Side-chain replacements in a minibinder against a GNAT family acetyltransferase

The starting design was a 93-residue minibinder that laid one strand alongside a strand of its target, a GNAT family acetyltransferase from Micromonosporaceae, and rested two helices on the neighbouring surface. All structures and binding effects described here were predicted computationally, not measured in experiments.

Target sequence: MLEDTSRAGFTLVTARTNDQLVGAAFGWTMPAGTWWSRADAQPSRDVLDADKFAVMEWIVRPDRRGKGIGAQLIRRLLTGRPESYATLASDPRSEAREIYERAGWRQVARTTLTWGPAMDLLVINLPLSITDGDRTAG

Starting binder: QLKFKKSKFDGIEFEEFSFESFDPSASISDQKKKLRKLMEELEKAIFEFRDNDDDDDDDEERLERAQFLLAPFKKAVEYLLKLLDIEESSSSQ

A model of the two together, with the target as the first chain:
Amino acid sequence: MLEDTSRAGFTLVTARTNDQLVGAAFGWTMPAGTWWSRADAQPSRDVLDADKFAVMEWIVRPDRRGKGIGAQLIRRLLTGRPESYATLASDPRSEAREIYERAGWRQVARTTLTWGPAMDLLVINLPLSITDGDRTAG
Amino acid sequence: QLKFKKSKFDGIEFEEFSFESFDPSASISDQKKKLRKLMEELEKAIFEFRDNDDDDDDDEERLERAQFLLAPFKKAVEYLLKLLDIEESSSSQ
């Protein structure tokens, strides 16, 4: 019973055009009462005490960015989820950081690392709100 | 068991893969075949992910960056294959 249930809530979404992979994202459930292990702060009690979906990775092929594929990956990854929040660790130097802010993610903490880059820890409420900028895109 | 779902948006095909406690409609063999194909696509994508928006000619850096971005996805697919192997052994034995 203990062997095949690790990473509860695991979900992977892929995007393809003409049999070529152009993007992907995955994550799993971070249970209520848990948080990122090296965080410099905890989130609000509402977030801490709820299940959160941790988006572990998100990518879009560089030559296909700016066409809504990333938003579609995240929407599919998070739509219909039972968790009340999603969370991710973002490299503050990454171009994706601005994309997360425009999509409504908020920073609540940062990792404290002795080695490697510190990462911004972001949260968004679920279910996702439909942004006014993306509702009419087709 | 691995559950999958397909959808489309603007000519792009999306496929979701999730693990659920019960899905009697899915063949483990078919699920493994899909995941192996995805692994092959990730290996191929390393070259496609490395360089199209930036015409700078530091190809080795682009390749390293593409491999870094895709490695977690390859590990995720390996994880799913491992779960399916465990599930297959339990149901076969």
């Amino acid at each position: 019973m203990l062997e095949d249930t690790s990473r509860a809530g695991f979900t992977l979404v892929t995007a393809r055009t003409n049999d070529q992979l152009v993007g992907a994202a995955f994550g799993w459930t971070m249970p209520a009462g848990t948080w990122w292990s090296r965080a410099d702060a905890q989130p609000s009690r509402d977030v801490l005490d709820a299940d959160k979906f941790a988006v572990m990775e998100w990518i879009v092929r560089p030559d296909r960015r700016g066409k809504g594929i990333g938003a579609q990956l995240i929407r599919r990854l998070l739509t219909g989820r039972p968790e009340s929040y999603a969370t991710l660790a973002s490299d503050p130097r990454s171009e994706a950081r601005e994309i997360y802010e425009r999509a409504g993610w908020r920073q609540v903490a940062r990792t404290t690392l002795t080695w490697g880059p510190a990462m911004d820890l972001l949260v968004i409420n679920l279910p996702l709100s439909i942004t006014d900028g993306d509702r009419t895109a087709g | 068991q691995l559950k999958f779902k397909k959808s489309k948006f603007d000519g792009i095909e999306f496929e979701e893969f999730s693990f659920e406690s019960f899905d009697p409609s899915a063949s483990i063999s078919d699920q493994k075949k899909k995941l192996r194909k995805l692994m092959e696509e990730l290996e191929k994508a390393i070259f496609e992910f490395r360089d199209n928006d930036d015409d700078d000619d530091d190809d080795e850096e682009r390749l390293e960056r593409a491999q870094f971005l895709l490695a977690p996805f390859k590990k995720a697919v390996e994880y799913l294959l491992k779960l399916l192997d465990i599930e297959e052994s339990s149901s076969s034995q």

In the binder's second strand, E13, E15 and F17 made backbone hydrogen bonds with target R16, T14 and L12, while F14 leaned against a target helix. The binder's first helix placed F49 against target V22 and the stretch from I59 to P62, and its second helix covered target F10 and F26.

The first variant combined S18E and F49N. Binder S18 had only grazed target F10 and T11, whereas F49 had lain against target V22, I59, V60, R61 and P62. The modelled interface deteriorated, and the starting design was kept. E18 remained peripheral, and N49 exchanged the ring's packing for a hydrogen bond to target R65. Uncovering a largely nonpolar patch was the likelier cost, although neither replacement was tested alone.

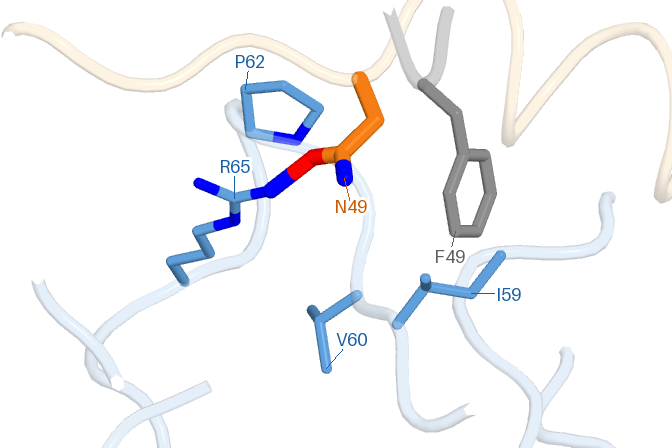
F49N near target I59, V60, P62 and R65, with the old binder laid onto the new pose, the old side chain gray, the new one orange and target residues blue. Each close-up shows one of several predicted models, with close polar atoms joined by dashes; the description keeps to bonds found in a majority of the models.

Next came F14Y with F49W. Binder F14 had touched target A15, Q72, L73 and R76, and F49 had occupied the patch around target V22 and I59. The modelled interface improved, making this the best design so far. Y14 added target V13 to its contacts. W49 kept the old packing, reached target L21 and G23, and hydrogen bonded to the L21 backbone. Tryptophan offers a broader ring and an NH donor, which plausibly suited this site, but this variant could not divide the credit.

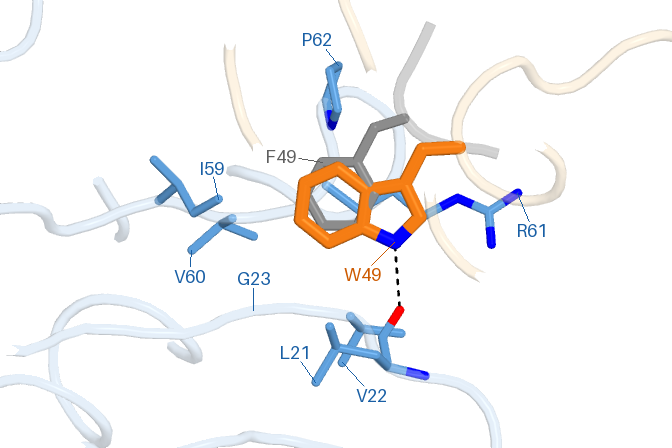
F49W with target L21, V22, G23 and I59 to P62.

With Y14 and W49 carried forward, F68Y altered a residue in the binder's second helix that had no lasting contact with the target. The modelled interface was essentially unchanged, and F68 stayed. The tyrosine found no regular partner either, so its hydroxyl probably had little to contribute.

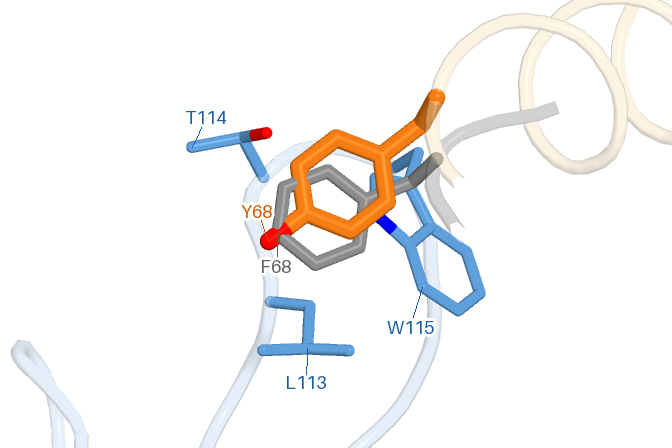
F68Y with target L113, T114 and W115, the old binder overlaid on the new pose.

F19A removed a ring from the binder's second strand, at a residue whose backbone had hydrogen bonded to target F10. The modelled interface held about level, and the replacement was not adopted. A19 only brushed F10, and the binder shifted, losing the salt bridge from its E15 to target R16 but gaining one from its K37 to target D19. Gains and losses may have cancelled.

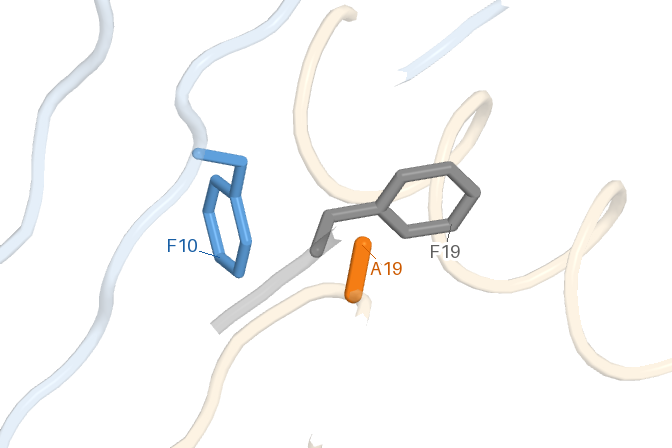
F19A beside target F10.

Another variant paired F17I with W49F. Binder F17 had met target L12 through both backbone and side chain, and W49 had spanned the patch between target L21 and P62. This pair made the modelled interface deteriorate and was dropped. I17 preserved both L12 contacts, but F49 lost the hydrogen bond to target L21 and the packing against L21, G23 and P62 as the binder moved. Those losses suggested the smaller ring was responsible, without proving it.

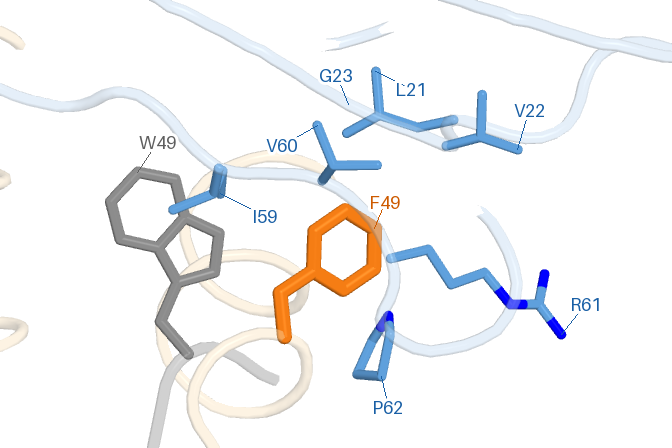
W49F with target L21 to G23 and I59 to P62, the old binder overlaid on the new pose.

Y14F took the hydroxyl off the binder ring that lay against target V13, A15, Q72, L73 and R76. The modelled interface deteriorated, so Y14 was retained. F14 lost target V13 and picked up I69, while the binder slid out of its salt bridge from E15 to target R16 and its backbone bond to target F10. Tyrosine thus mattered in its own right, perhaps by settling the strand's position, though no hydrogen bond from its hydroxyl was seen.

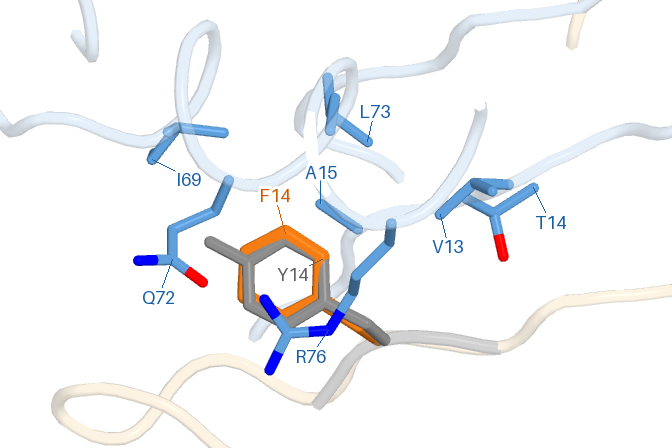
Y14F among target V13, A15, I69, Q72, L73 and R76.

E15Q neutralised the binder glutamate that paired with the backbone of target T14 and formed a salt bridge with target R16. The result was a deterioration of the modelled interface, and E15 stayed. Q15 kept the backbone bond but lost the salt bridge, and the binder shifted. Since the two side chains are nearly the same size, the missing charge was the likely cause.

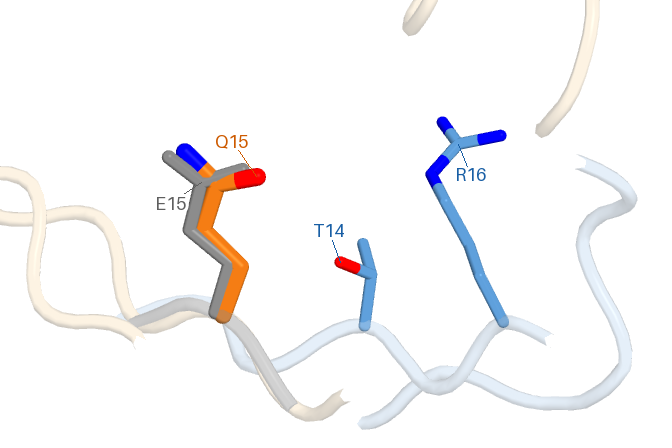
E15Q with target T14 and R16.

F17H and W49S were then tried together, replacing the binder rings that rested on target L12 and on the patch around target V22. The modelled interface deteriorated sharply, and both were discarded. H17 held on to L12 and added a hydrogen bond to target T14. S49 was left with only a backbone-mediated hydrogen bond to target R65. Serine was probably far too small to cover the patch, although histidine may have shared the blame.

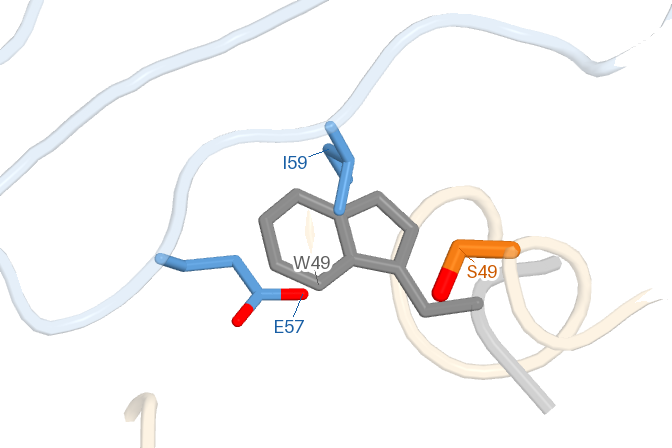
W49S with target E57 and I59, the old binder overlaid on the new pose.

The following variant carried W49Q and L80M. Binder W49 had supplied broad packing and the bond to the target L21 backbone, while L80, in the second helix, had touched target F10. Here the modelled interface deteriorated, and neither was kept. In the altered pose Q49 had no consistent partner and M80 scarcely reached F10, so either loss could have contributed.

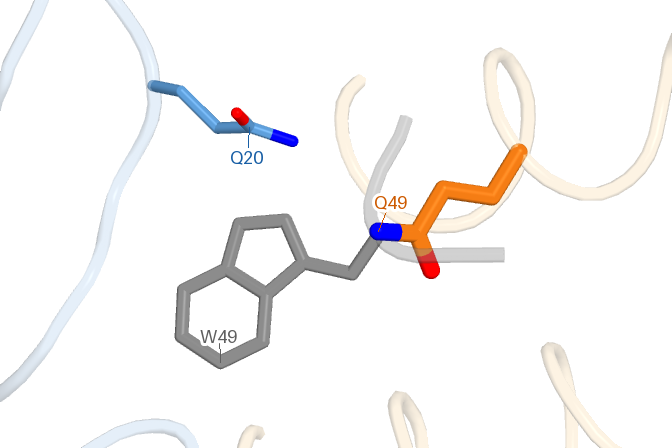
W49Q with target Q20, the old binder overlaid on the new pose.

E16Q changed a binder strand residue that lay against target V13 and R76. It made no appreciable difference to the modelled interface, and E16 remained. Q16 kept V13 and touched target T11 in place of R76. Unlike its neighbour E15, this glutamate had shown no salt bridge, which may explain why its charge was dispensable.

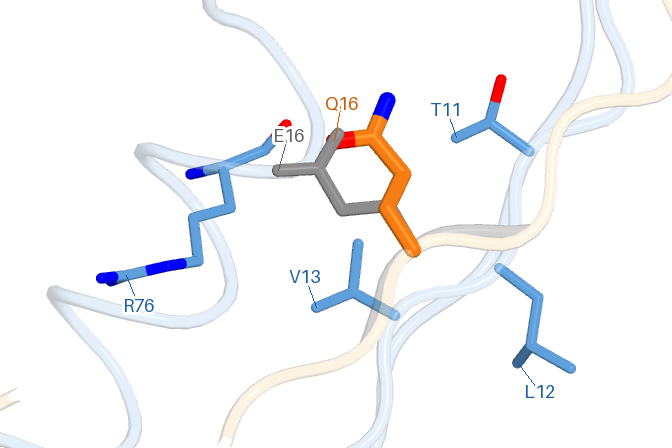
E16Q with target T11, L12, V13 and R76.

W49Q was also made alone, removing the binder's indole from target L21 to G23 and I59 to P62. A large deterioration of the modelled interface followed, and W49 was kept. Q49 touched only target I59, and the displaced binder lost side-chain contacts along its strand as well. Glutamine can donate a hydrogen bond, but apparently could not stand in for a broad, rigid ring. The contacts did not explain why the version with L80M had suffered less.

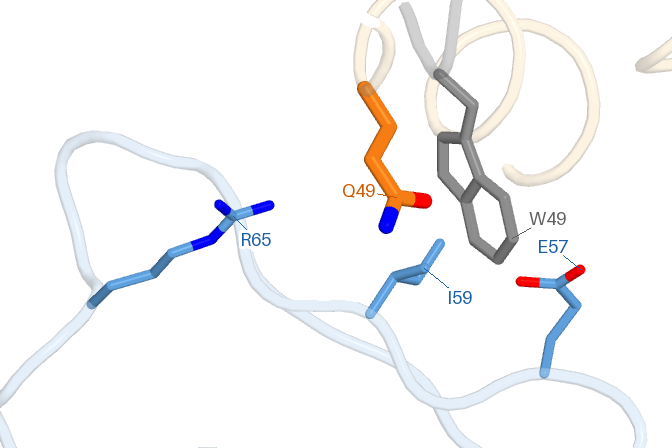
W49Q with target E57, I59 and R65, the old binder overlaid on the new pose.

F17I was likewise made alone, at the binder position that paired with and leaned on target L12. The modelled interface improved, and I17 joined Y14 and W49 in the best design so far. Isoleucine made the same contacts, so these gave no explanation, though beta-branched residues generally favor strands and this one may have fitted L12 more neatly. The result also pointed to W49F as the harmful half of the earlier pair.

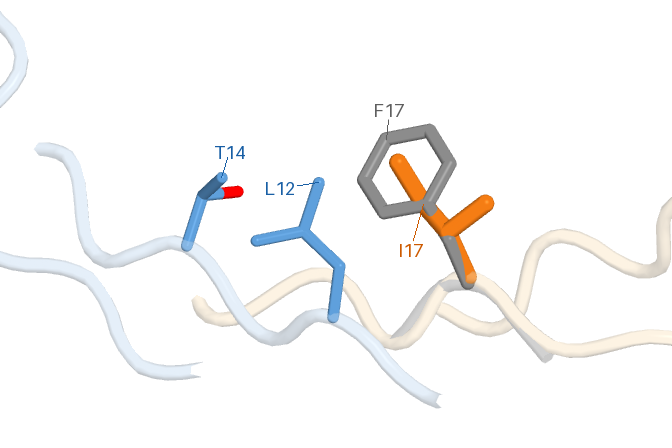
F17I with target L12 and T14.

On this new background, F68Y was tried again, with binder F68 still lacking a regular target partner. This time the modelled interface deteriorated, and the replacement was rejected. Y68 reached target W115, but the binder moved, separating its I12 from target T17 and breaking the salt bridge from its E15 to target R16. The new contact seemed to come at the strand's expense; why the background mattered was unclear.

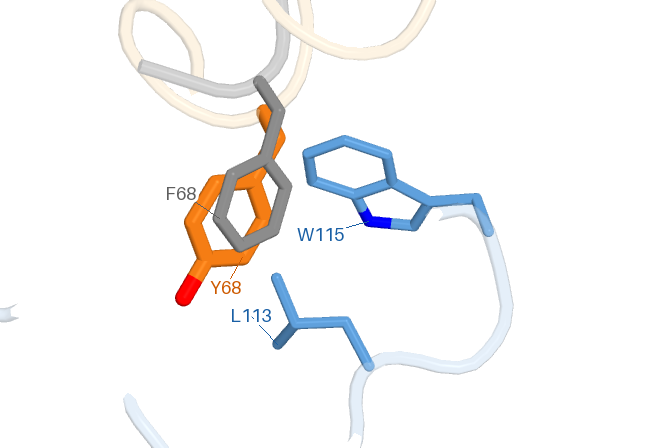
F68Y with target L113 and W115, the old binder overlaid on the new pose.

R65L put a nonpolar residue in the binder's second helix, where the arginine had made no persistent target contact. The modelled interface deteriorated badly, so binder R65 stayed. L65 settled against target W115, and the same strand contacts with target T17 and R16 disappeared. A new hydrophobic spot may have drawn the binder toward a less favorable placement.

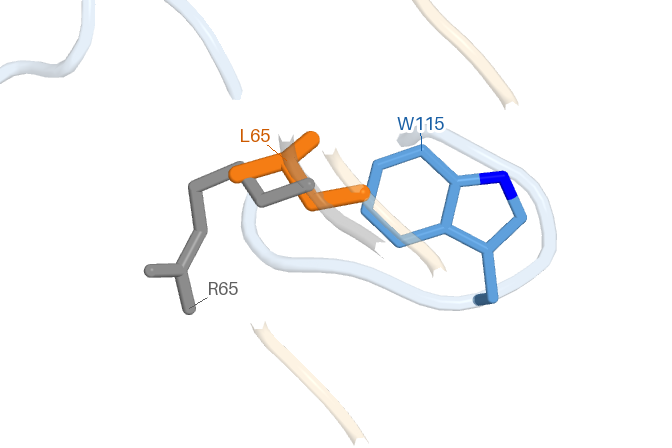
Binder R65L with target W115, the old binder overlaid on the new pose.

L70F enlarged a residue in the same binder helix that had only skimmed target I59. The deterioration of the modelled interface was large, and L70 was retained. F70 had no stable target contact, and the repositioned binder lost packing from its first helix onto target T14 and L21. The ring may have disturbed the binder's own packing, though the contacts could not establish that.

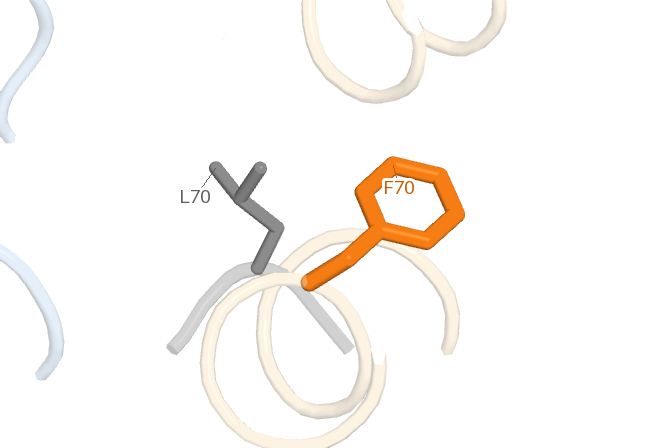
L70F, the old binder overlaid on the new pose, with no target residue near enough to draw.

I12V was combined with P72Q. Binder I12, on the second strand, had touched target A15, T17 and I69, and P72, in the second helix, had sat against target F26 and E57. The modelled interface deteriorated markedly, and neither was adopted. V12 kept the same partners, whereas Q72 left its own for a hydrogen bond to target R7, and the shift brought binder K75 near that like-charged arginine. This made P72Q the stronger suspect, although it was not isolated.

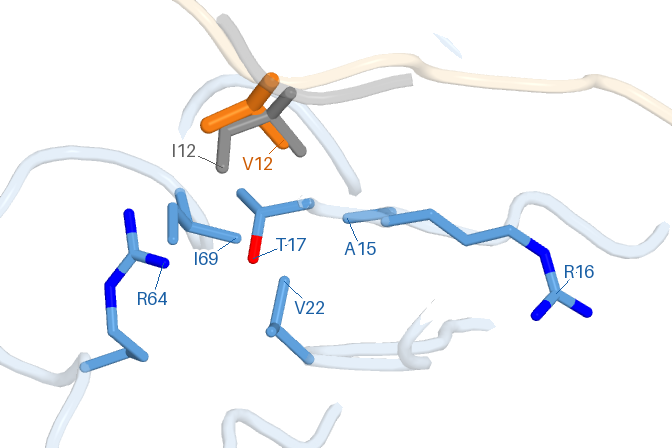
I12V with target A15, R16, T17, V22, R64 and I69.

F19K and A76G changed binder residues that both rested on target F10, with A76 also touching target F26. Together they caused the modelled interface to deteriorate and were set aside. K19 made no lasting contact, and G76 only grazed target R7 and F10. Because F19A had been tolerated earlier, losing the ring alone seemed an incomplete explanation. The added charge, the missing methyl group or glycine's poor fit to a helix could each have mattered.

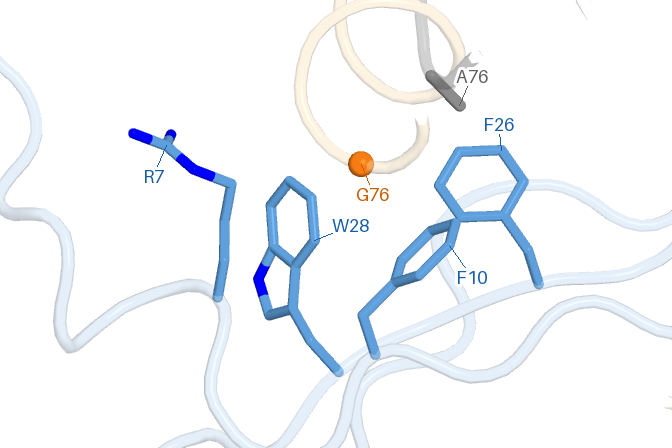
A76G with target R7, F10, F26 and W28.

The best design overall carried F14Y, F17I and F49W. Its modelled interface was greatly improved over the start and was predicted with confidence.

Final binder: QLKFKKSKFDGIEYEEISFESFDPSASISDQKKKLRKLMEELEKAIFEWRDNDDDDDDDEERLERAQFLLAPFKKAVEYLLKLLDIEESSSSQ

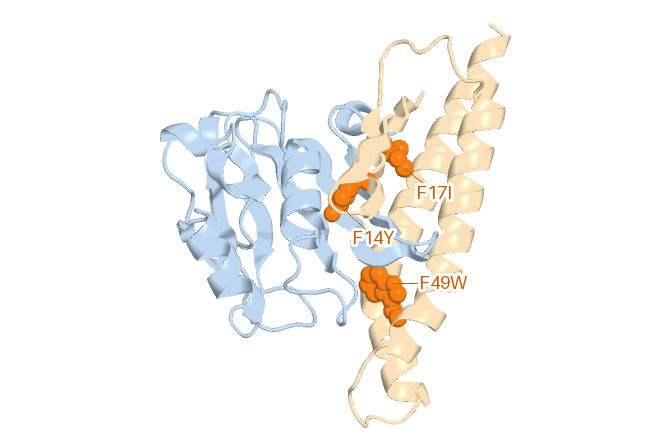
The final complex, with the target pale blue, the binder pale orange and side chains that differ from the start as orange spheres.

For this target, the predictions favored a binder strand paired with target L12, T14 and R16, together with a helix presenting tryptophan at position 49 to cover the patch around target V22 and I59 and bond to the L21 backbone. Along the binder strand, they preferred tyrosine at 14 against the target helix, a negative charge at 15 facing target R16, and isoleucine at 17 on target L12. The charge at 16 and the ring at 19 appeared less important. Keeping the binder's nonpolar P72, A76 and L80 over target F10 and F26 also looked favorable, though that evidence came only from paired replacements. The predictions argued against smaller or polar side chains at binder position 49, a bulky ring at 70, and replacements at 65 or 68 that reached target W115 while pulling the strand's side chains off their partners.